# Redesigning a minibinder for a DUF5615 family PIN-like protein

Our target is a bacterial DUF5615 family PIN-like protein: MKLLFDQNISPRLVRRLADIYADSIHIREIGLRDADDSVIWDYAKLHDFTIVSKDSDFQQRSLLYGSPPKFIWLRVGN

We start from this minibinder: QQQQEEEEEELIIRYLKAIAKYEPAYEALLKKGEAQIELVLDPNDEESPEAQVKRRFEELKKAAAQQ

Backbone model:
Amino acid sequence: MKLLFDQNISPRLVRRLADIYADSIHIREIGLRDADDSVIWDYAKLHDFTIVSKDSDFQQRSLLYGSPPKFIWLRVGN
Amino acid sequence: QQQQEEEEEELIIRYLKAIAKYEPAYEALLKKGEAQIELVLDPNDEESPEAQVKRRFEELKKAAAQQ
């Protein structure tokens, strides 16, 4: 499974997890760092990424539209 | 601030590594038509990241078995 790390996740995680998640990328690598959540959602769906984010807006989209894409919600940082 | 950020990164890494351990079984359940599978790391949960992943997979297995 390929991970797409959202802007609120450190890009260091791409390197630190490369042995397990070799095809994963950070959103800055594809020029979508300022894109609306709908653009990021559609990109992940089209390219078979699982979104990883701290943002609850993707969780709301997952409830409304279902999978794909899959979403991993990180409720960390407070 | 840097200590808190590093501790957060370690929690995330543990969680994502645990998900990778269950990923083949997770994908099999998805193919059986499980519509919405949320994987949530909650730092306020008393369970470790690994236990949270295991608990979620057991919940999905029970739901699929009742189909």

Every structure and binding effect here comes from a prediction model, not from the bench.

## A35->G/L41->E

We begin with two loop substitutions. Binder A35 makes a backbone hydrogen bond with target S67, while L41 bonds likewise with target W73 and R75 and leans on L74 and V76.

The pair yields a binder predicted to grip more firmly than our first reference, the starting design. G35 now bonds to target F71, and E41 keeps the R75 bond and reaches the backbone of G77. The intervening strand probably seats better, though we can't credit either substitution alone. This mutant becomes the reference.

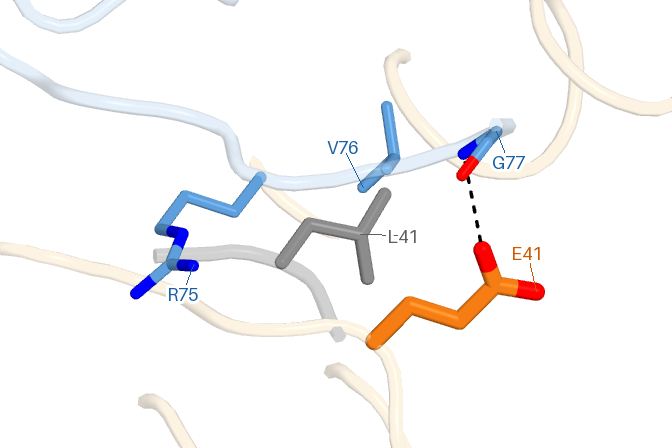
L41->E, with the old side chain gray, the new one orange, and target R75, V76 and G77 blue. Throughout, dashed lines are the polar contacts of just the one model drawn; the description keeps to bonds found in a majority of the models.

## I19->F/E38->R

In the binder's first helix, I19 touches target I72. On its strand, E38 meets target W73 and forms a salt bridge with R75.

The likely effect is that binding gets weaker, so the reference stays. F19 adds target M1, but R38 loses R75. Putting a positive charge beside that arginine is one plausible cause.

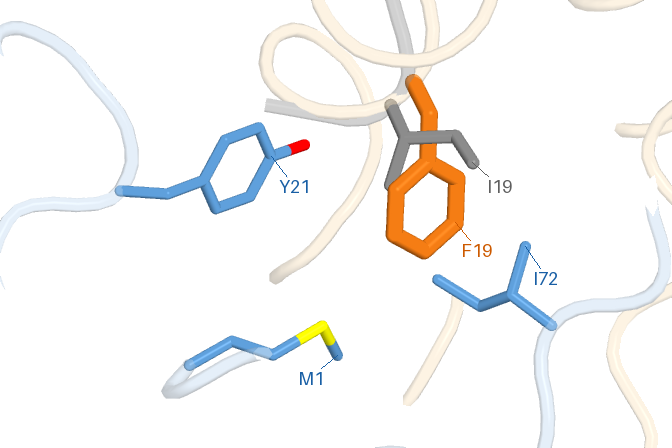
I19->F beside target M1, Y21 and I72.

## I13->L

Binder I13, in the first helix, rests against target L13, R16 and L17.

Set against the reference, this mutant is modelled as an equivalent binder. Leucine touches the same residues, suggesting that either hydrophobic shape fits. We keep isoleucine.

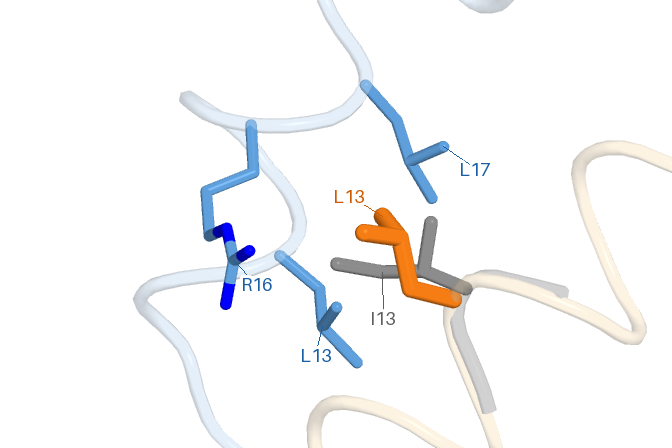
I13->L facing target L13, R16 and L17.

## V40->D/E41->I

Binder V40 ends the strand against target R75, and E41 contacts target R75, V76 and G77.

This mutant shows poorer predicted binding than the reference, and we drop it. D40 gains a salt bridge with target R75 and I41 reaches L74, but the binder's first helix loses contacts with target K54, V76 and L13. Those losses may outweigh the local gains.

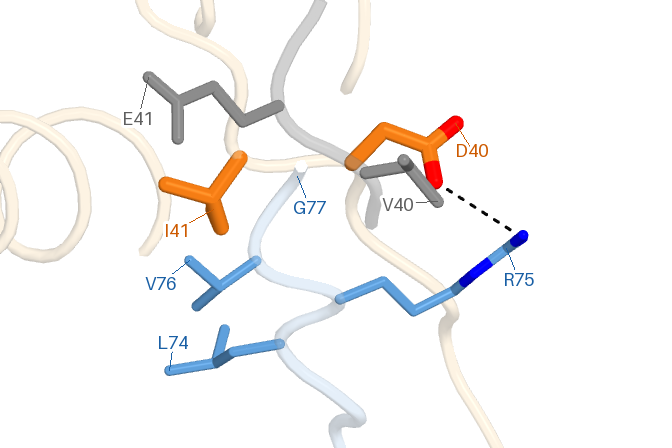
V40->D/E41->I with target L74, R75, V76 and G77.

## E5->R/Q36->G

Early in the first helix, binder E5 only grazes target R12. On the strand, Q36 lies against target S62 and F71.

These substitutions yield a binder expected to grip just as firmly as the reference, which we retain. R5 has no lasting partner, and the backbone of G36 bonds to target S62. Neither original side chain seems essential.

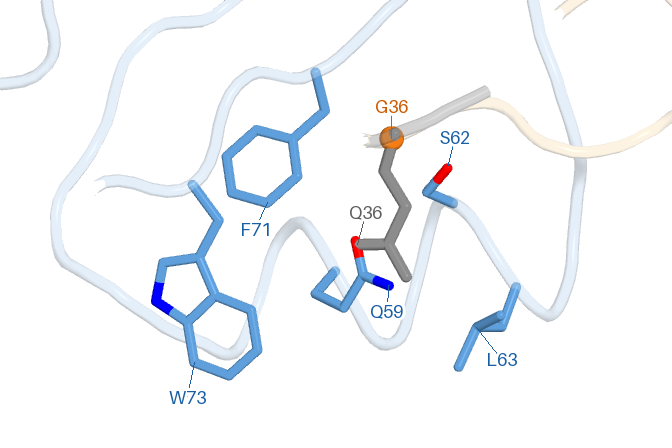
Q36->G near target Q59, S62, L63, F71 and W73.

## Q36->D/L39->R

We again replace binder Q36, beside target S62 and F71. Its strand companion L39 touches target L74 and pairs with the backbone of W73 and R75.

The computed effect is that binding weakens, and the reference stands. Both new residues make only glancing contact, and binder G35 and I37 lose backbone bonds too. Charges here may disturb the pairing of the strands.

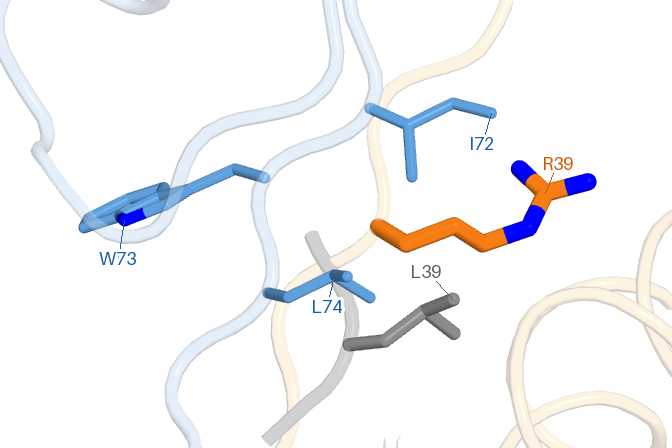
L39->R alongside target I72, W73 and L74.

## E23->F/L39->Y

Binder E23, in a loop, hydrogen-bonds to the backbone of target M1, while L39 sits against target L74.

Set against the reference, this mutant is predicted to bind equally well, and we don't adopt it. F23 still touches M1. Y39 preserves the backbone bonds and contacts target I72 and L74, so there is apparently room for a ring.

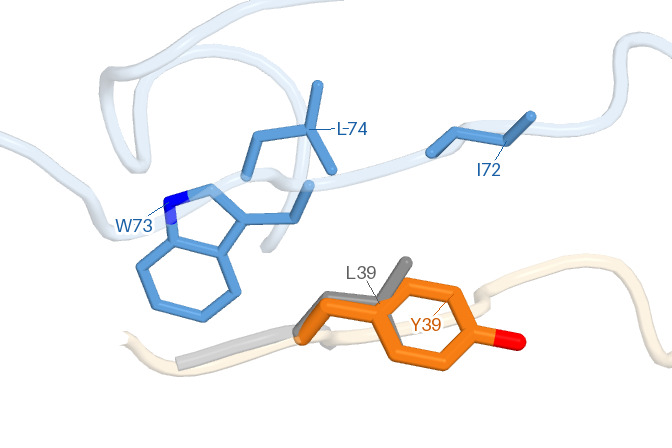
L39->Y next to target I72, W73 and L74.

## Y15->W/L39->W

Binder Y15, in the first helix, covers target L74 and V76, and L39 meets that same L74 from the strand.

This mutant shows poorer modelled binding, leaving the reference in place. W15 loses V76, while W39 trades L74 for target I72 and loses its bond to R75. Two tryptophans may be too bulky for one patch.

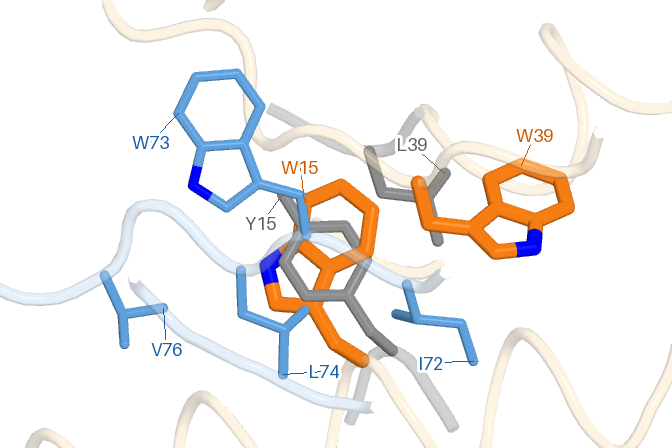
Y15->W/L39->W with target I72, W73, L74 and V76.

## E34->G

Binder E34 sits in the loop before the strand, with no consistent target contact.

E34->G yields a binder predicted to grip more firmly than the reference, and we carry it forward. G34 merely brushes target S62 and S67, so contacts don't explain the gain. Perhaps glycine eases the turn into the strand.

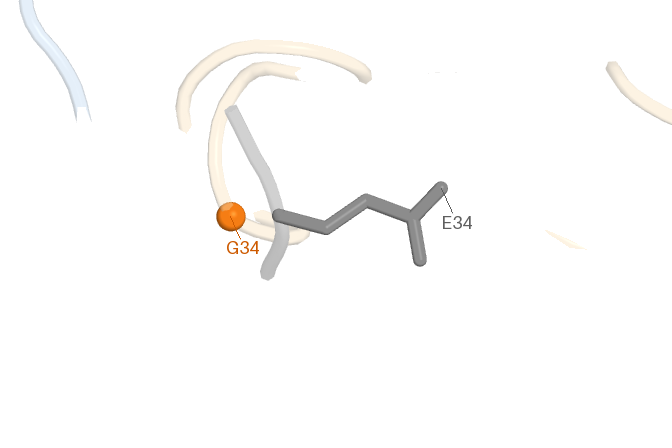
E34->G, with no target residue close enough to draw.

## E9->Y/K17->R

Back in the first helix, binder E9 touches target L13 and forms salt bridges with R12 and R16. Binder K17 lies along target L17 and I20.

The likely effect is that binding gets stronger, and this mutant becomes the reference. Y9 spreads across target S10, R12, L13 and R16, while binder E6 picks up a bridge to R12. R17 adds a salt bridge with target D19 and bonds to the backbone of R16, despite their like charges. Both the broader packing and the new polar links could contribute.

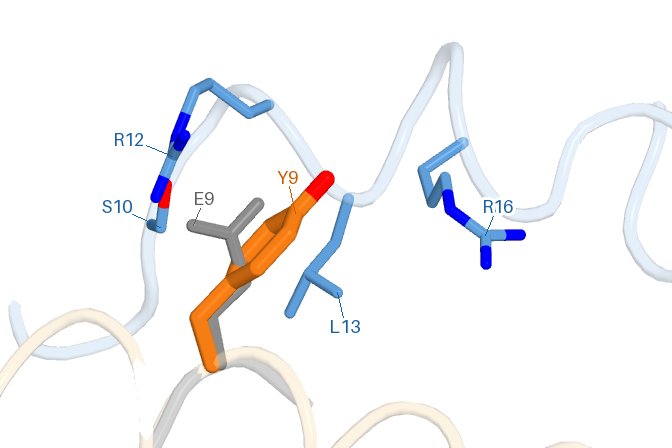
E9->Y among target S10, R12, L13 and R16.

## E6->K

Now we reverse the charge of binder E6, the helix residue bridging to target R12.

Set against the reference, this mutant is computed to be an equivalent binder. K6 has no stable contact, which suggests the bridge adds little, as is common for exposed ion pairs. E6 stays.

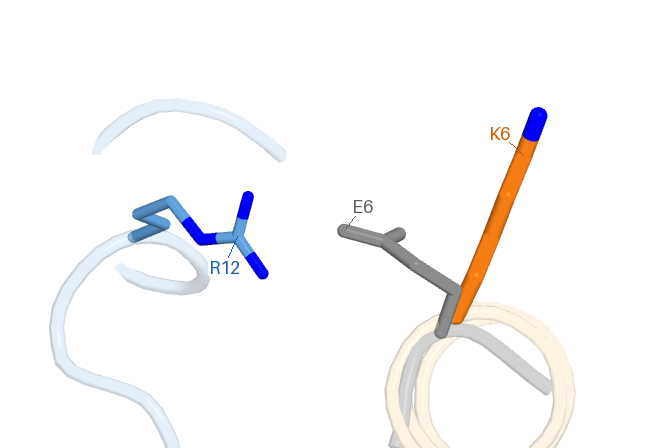
E6->K near target R12.

## Y9->L/G35->D

Binder Y9 spans target S10, R12, L13 and R16, and loop residue G35 bonds to the backbone of target F71.

This mutant shows far poorer predicted binding than the reference, so we discard it. L9 touches only target L13. D35 keeps the F71 bond and adds hydrogen bonds to target S67. Losing the ring's coverage, glycine's flexibility, or both may be responsible.

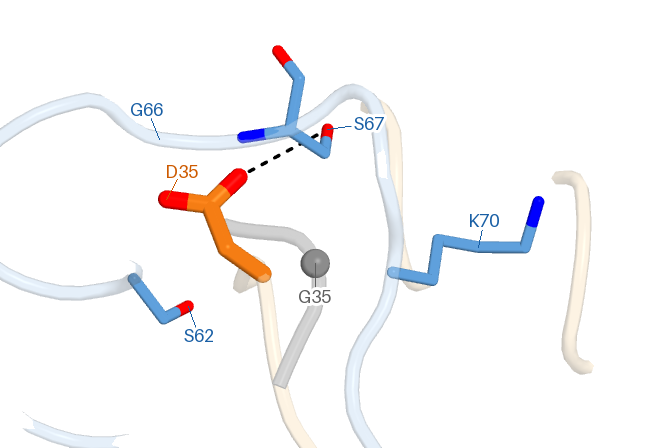
G35->D beside target S62, G66, S67 and K70.

## L30->R/I37->K

In the second helix, binder L30 leans on target K70. On the strand, I37 touches target I72 and pairs with the backbone of F71 and W73.

The substitutions yield a binder expected to grip far less firmly than the reference, and we keep neither. R30 brings positive charge close to K70, and K37 loses the backbone pairing. Repulsion and a loosened strand are both plausible reasons.

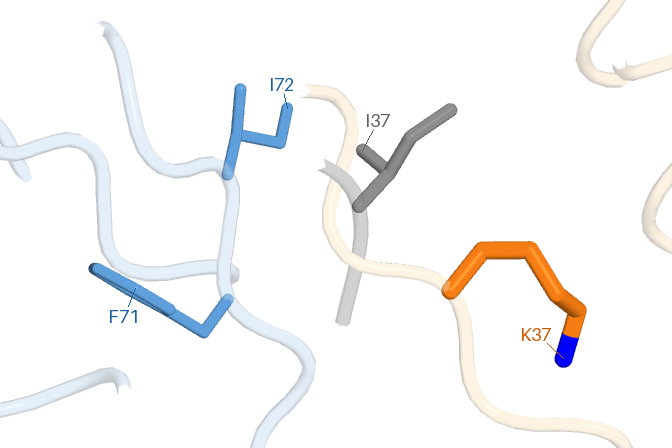
I37->K opposite target F71 and I72.

## E8->F/G35->Y

Binder E8, in the first helix, forms a salt bridge with target K54 and touches V76 and G77. G35 has its backbone bond to target F71.

The modelled effect is that binding gets much weaker, so the reference holds. F8 loses K54, and Y35 bonds to target S62 instead of F71. The cost may lie in the missing bridge, a crowded loop, or both.

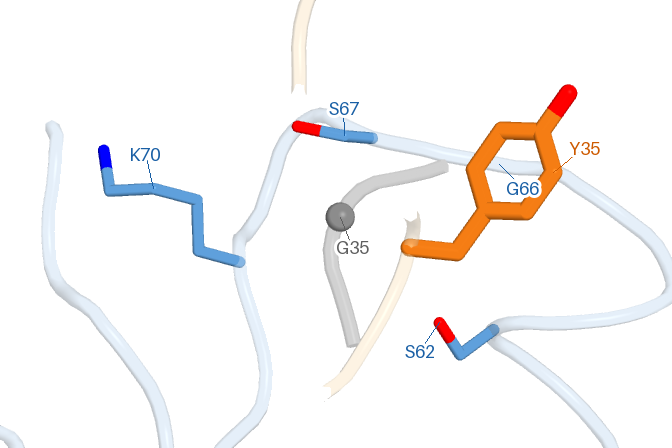
G35->Y near target S62, G66, S67 and K70.

## I37->L

Here we change only binder I37, which contacts target I72 and pairs with F71 and W73.

Set against the reference, this mutant is predicted to be a stronger binder, and it takes over. L37 keeps the backbone bonds but loses the I72 contact, so the contacts offer no clear explanation. Moving the side chain's branch outward might let the strand sit more comfortably.

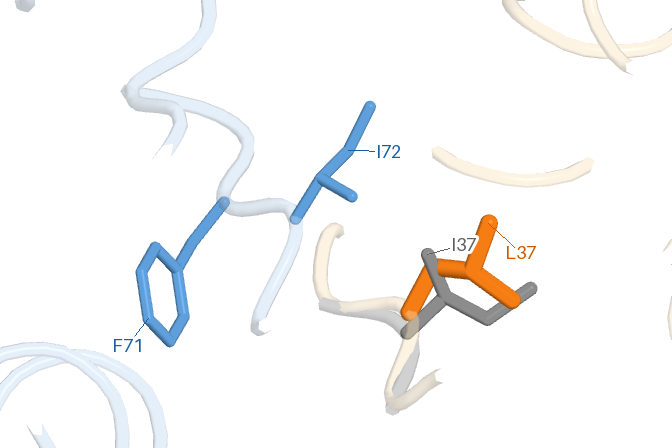
I37->L alongside target F71 and I72.

## I12->M/I19->V

In the first helix, binder I12 nestles among target L13, L74 and V76, while I19 only skims target M1, Y21 and I72.

This mutant shows much poorer computed binding than the reference, and we set it aside. M12 additionally reaches target I9 and K54, binder E8 loses its packing against K54, and V19 remains marginal. Methionine may crowd the site, but we can't separate that from shortening residue 19.

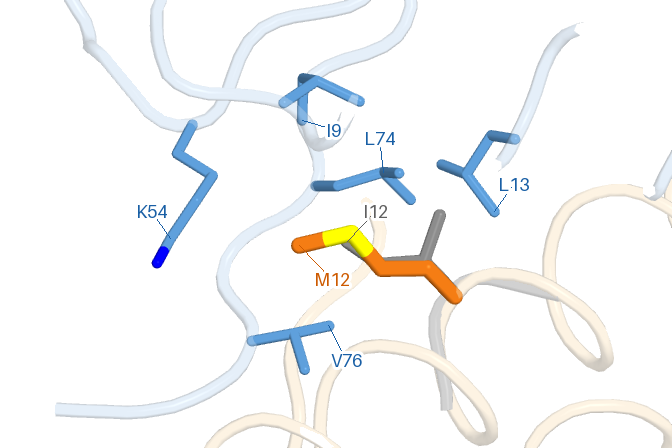
I12->M among target I9, L13, K54, L74 and V76.

## A35->G/L41->E/E34->G/E9->Y/K17->R/I37->L

Our best design carries these substitutions and is predicted to bind far better than the start: QQQQEEEEYELIIRYLRAIAKYEPAYEALLKKGGGQLELVEDPNDEESPEAQVKRRFEELKKAAAQQ

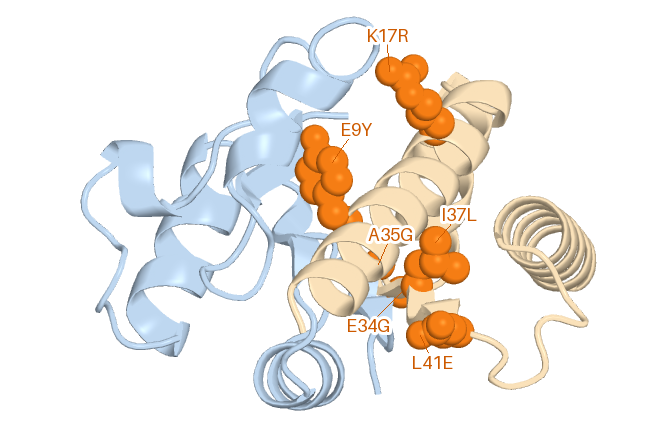
The final complex, with the target pale blue, the binder pale orange and the substituted side chains as orange spheres.

So what does this target want? The predictions favor a binder strand whose backbone, from positions 35 to 41, pairs with target F71, W73 and R75. They prefer glycine at 34 and leucine at 37, the gains seen in isolation, along with the G35 and E41 pair. Position 39 accepts leucine or tyrosine, and an acid at 38 complements target R75.

They also favor a helix laying medium-sized hydrophobic side chains at 12, 13 and 16 over target L13, L17 and L74. Around these, binder Y9 supplies a broad ring, while R17 and E8 pair with target D19 and K54, respectively.

The warnings all come from paired substitutions, so they are tentative. The predictions discourage positive charge at binder positions 30 and 37 to 39, bulk or acid at 35, and tryptophans at both 15 and 39. They also argue against resizing I12 or I19. Several mutants add contacts yet fare worse, so the models seem to reward keeping helix and strand seated together.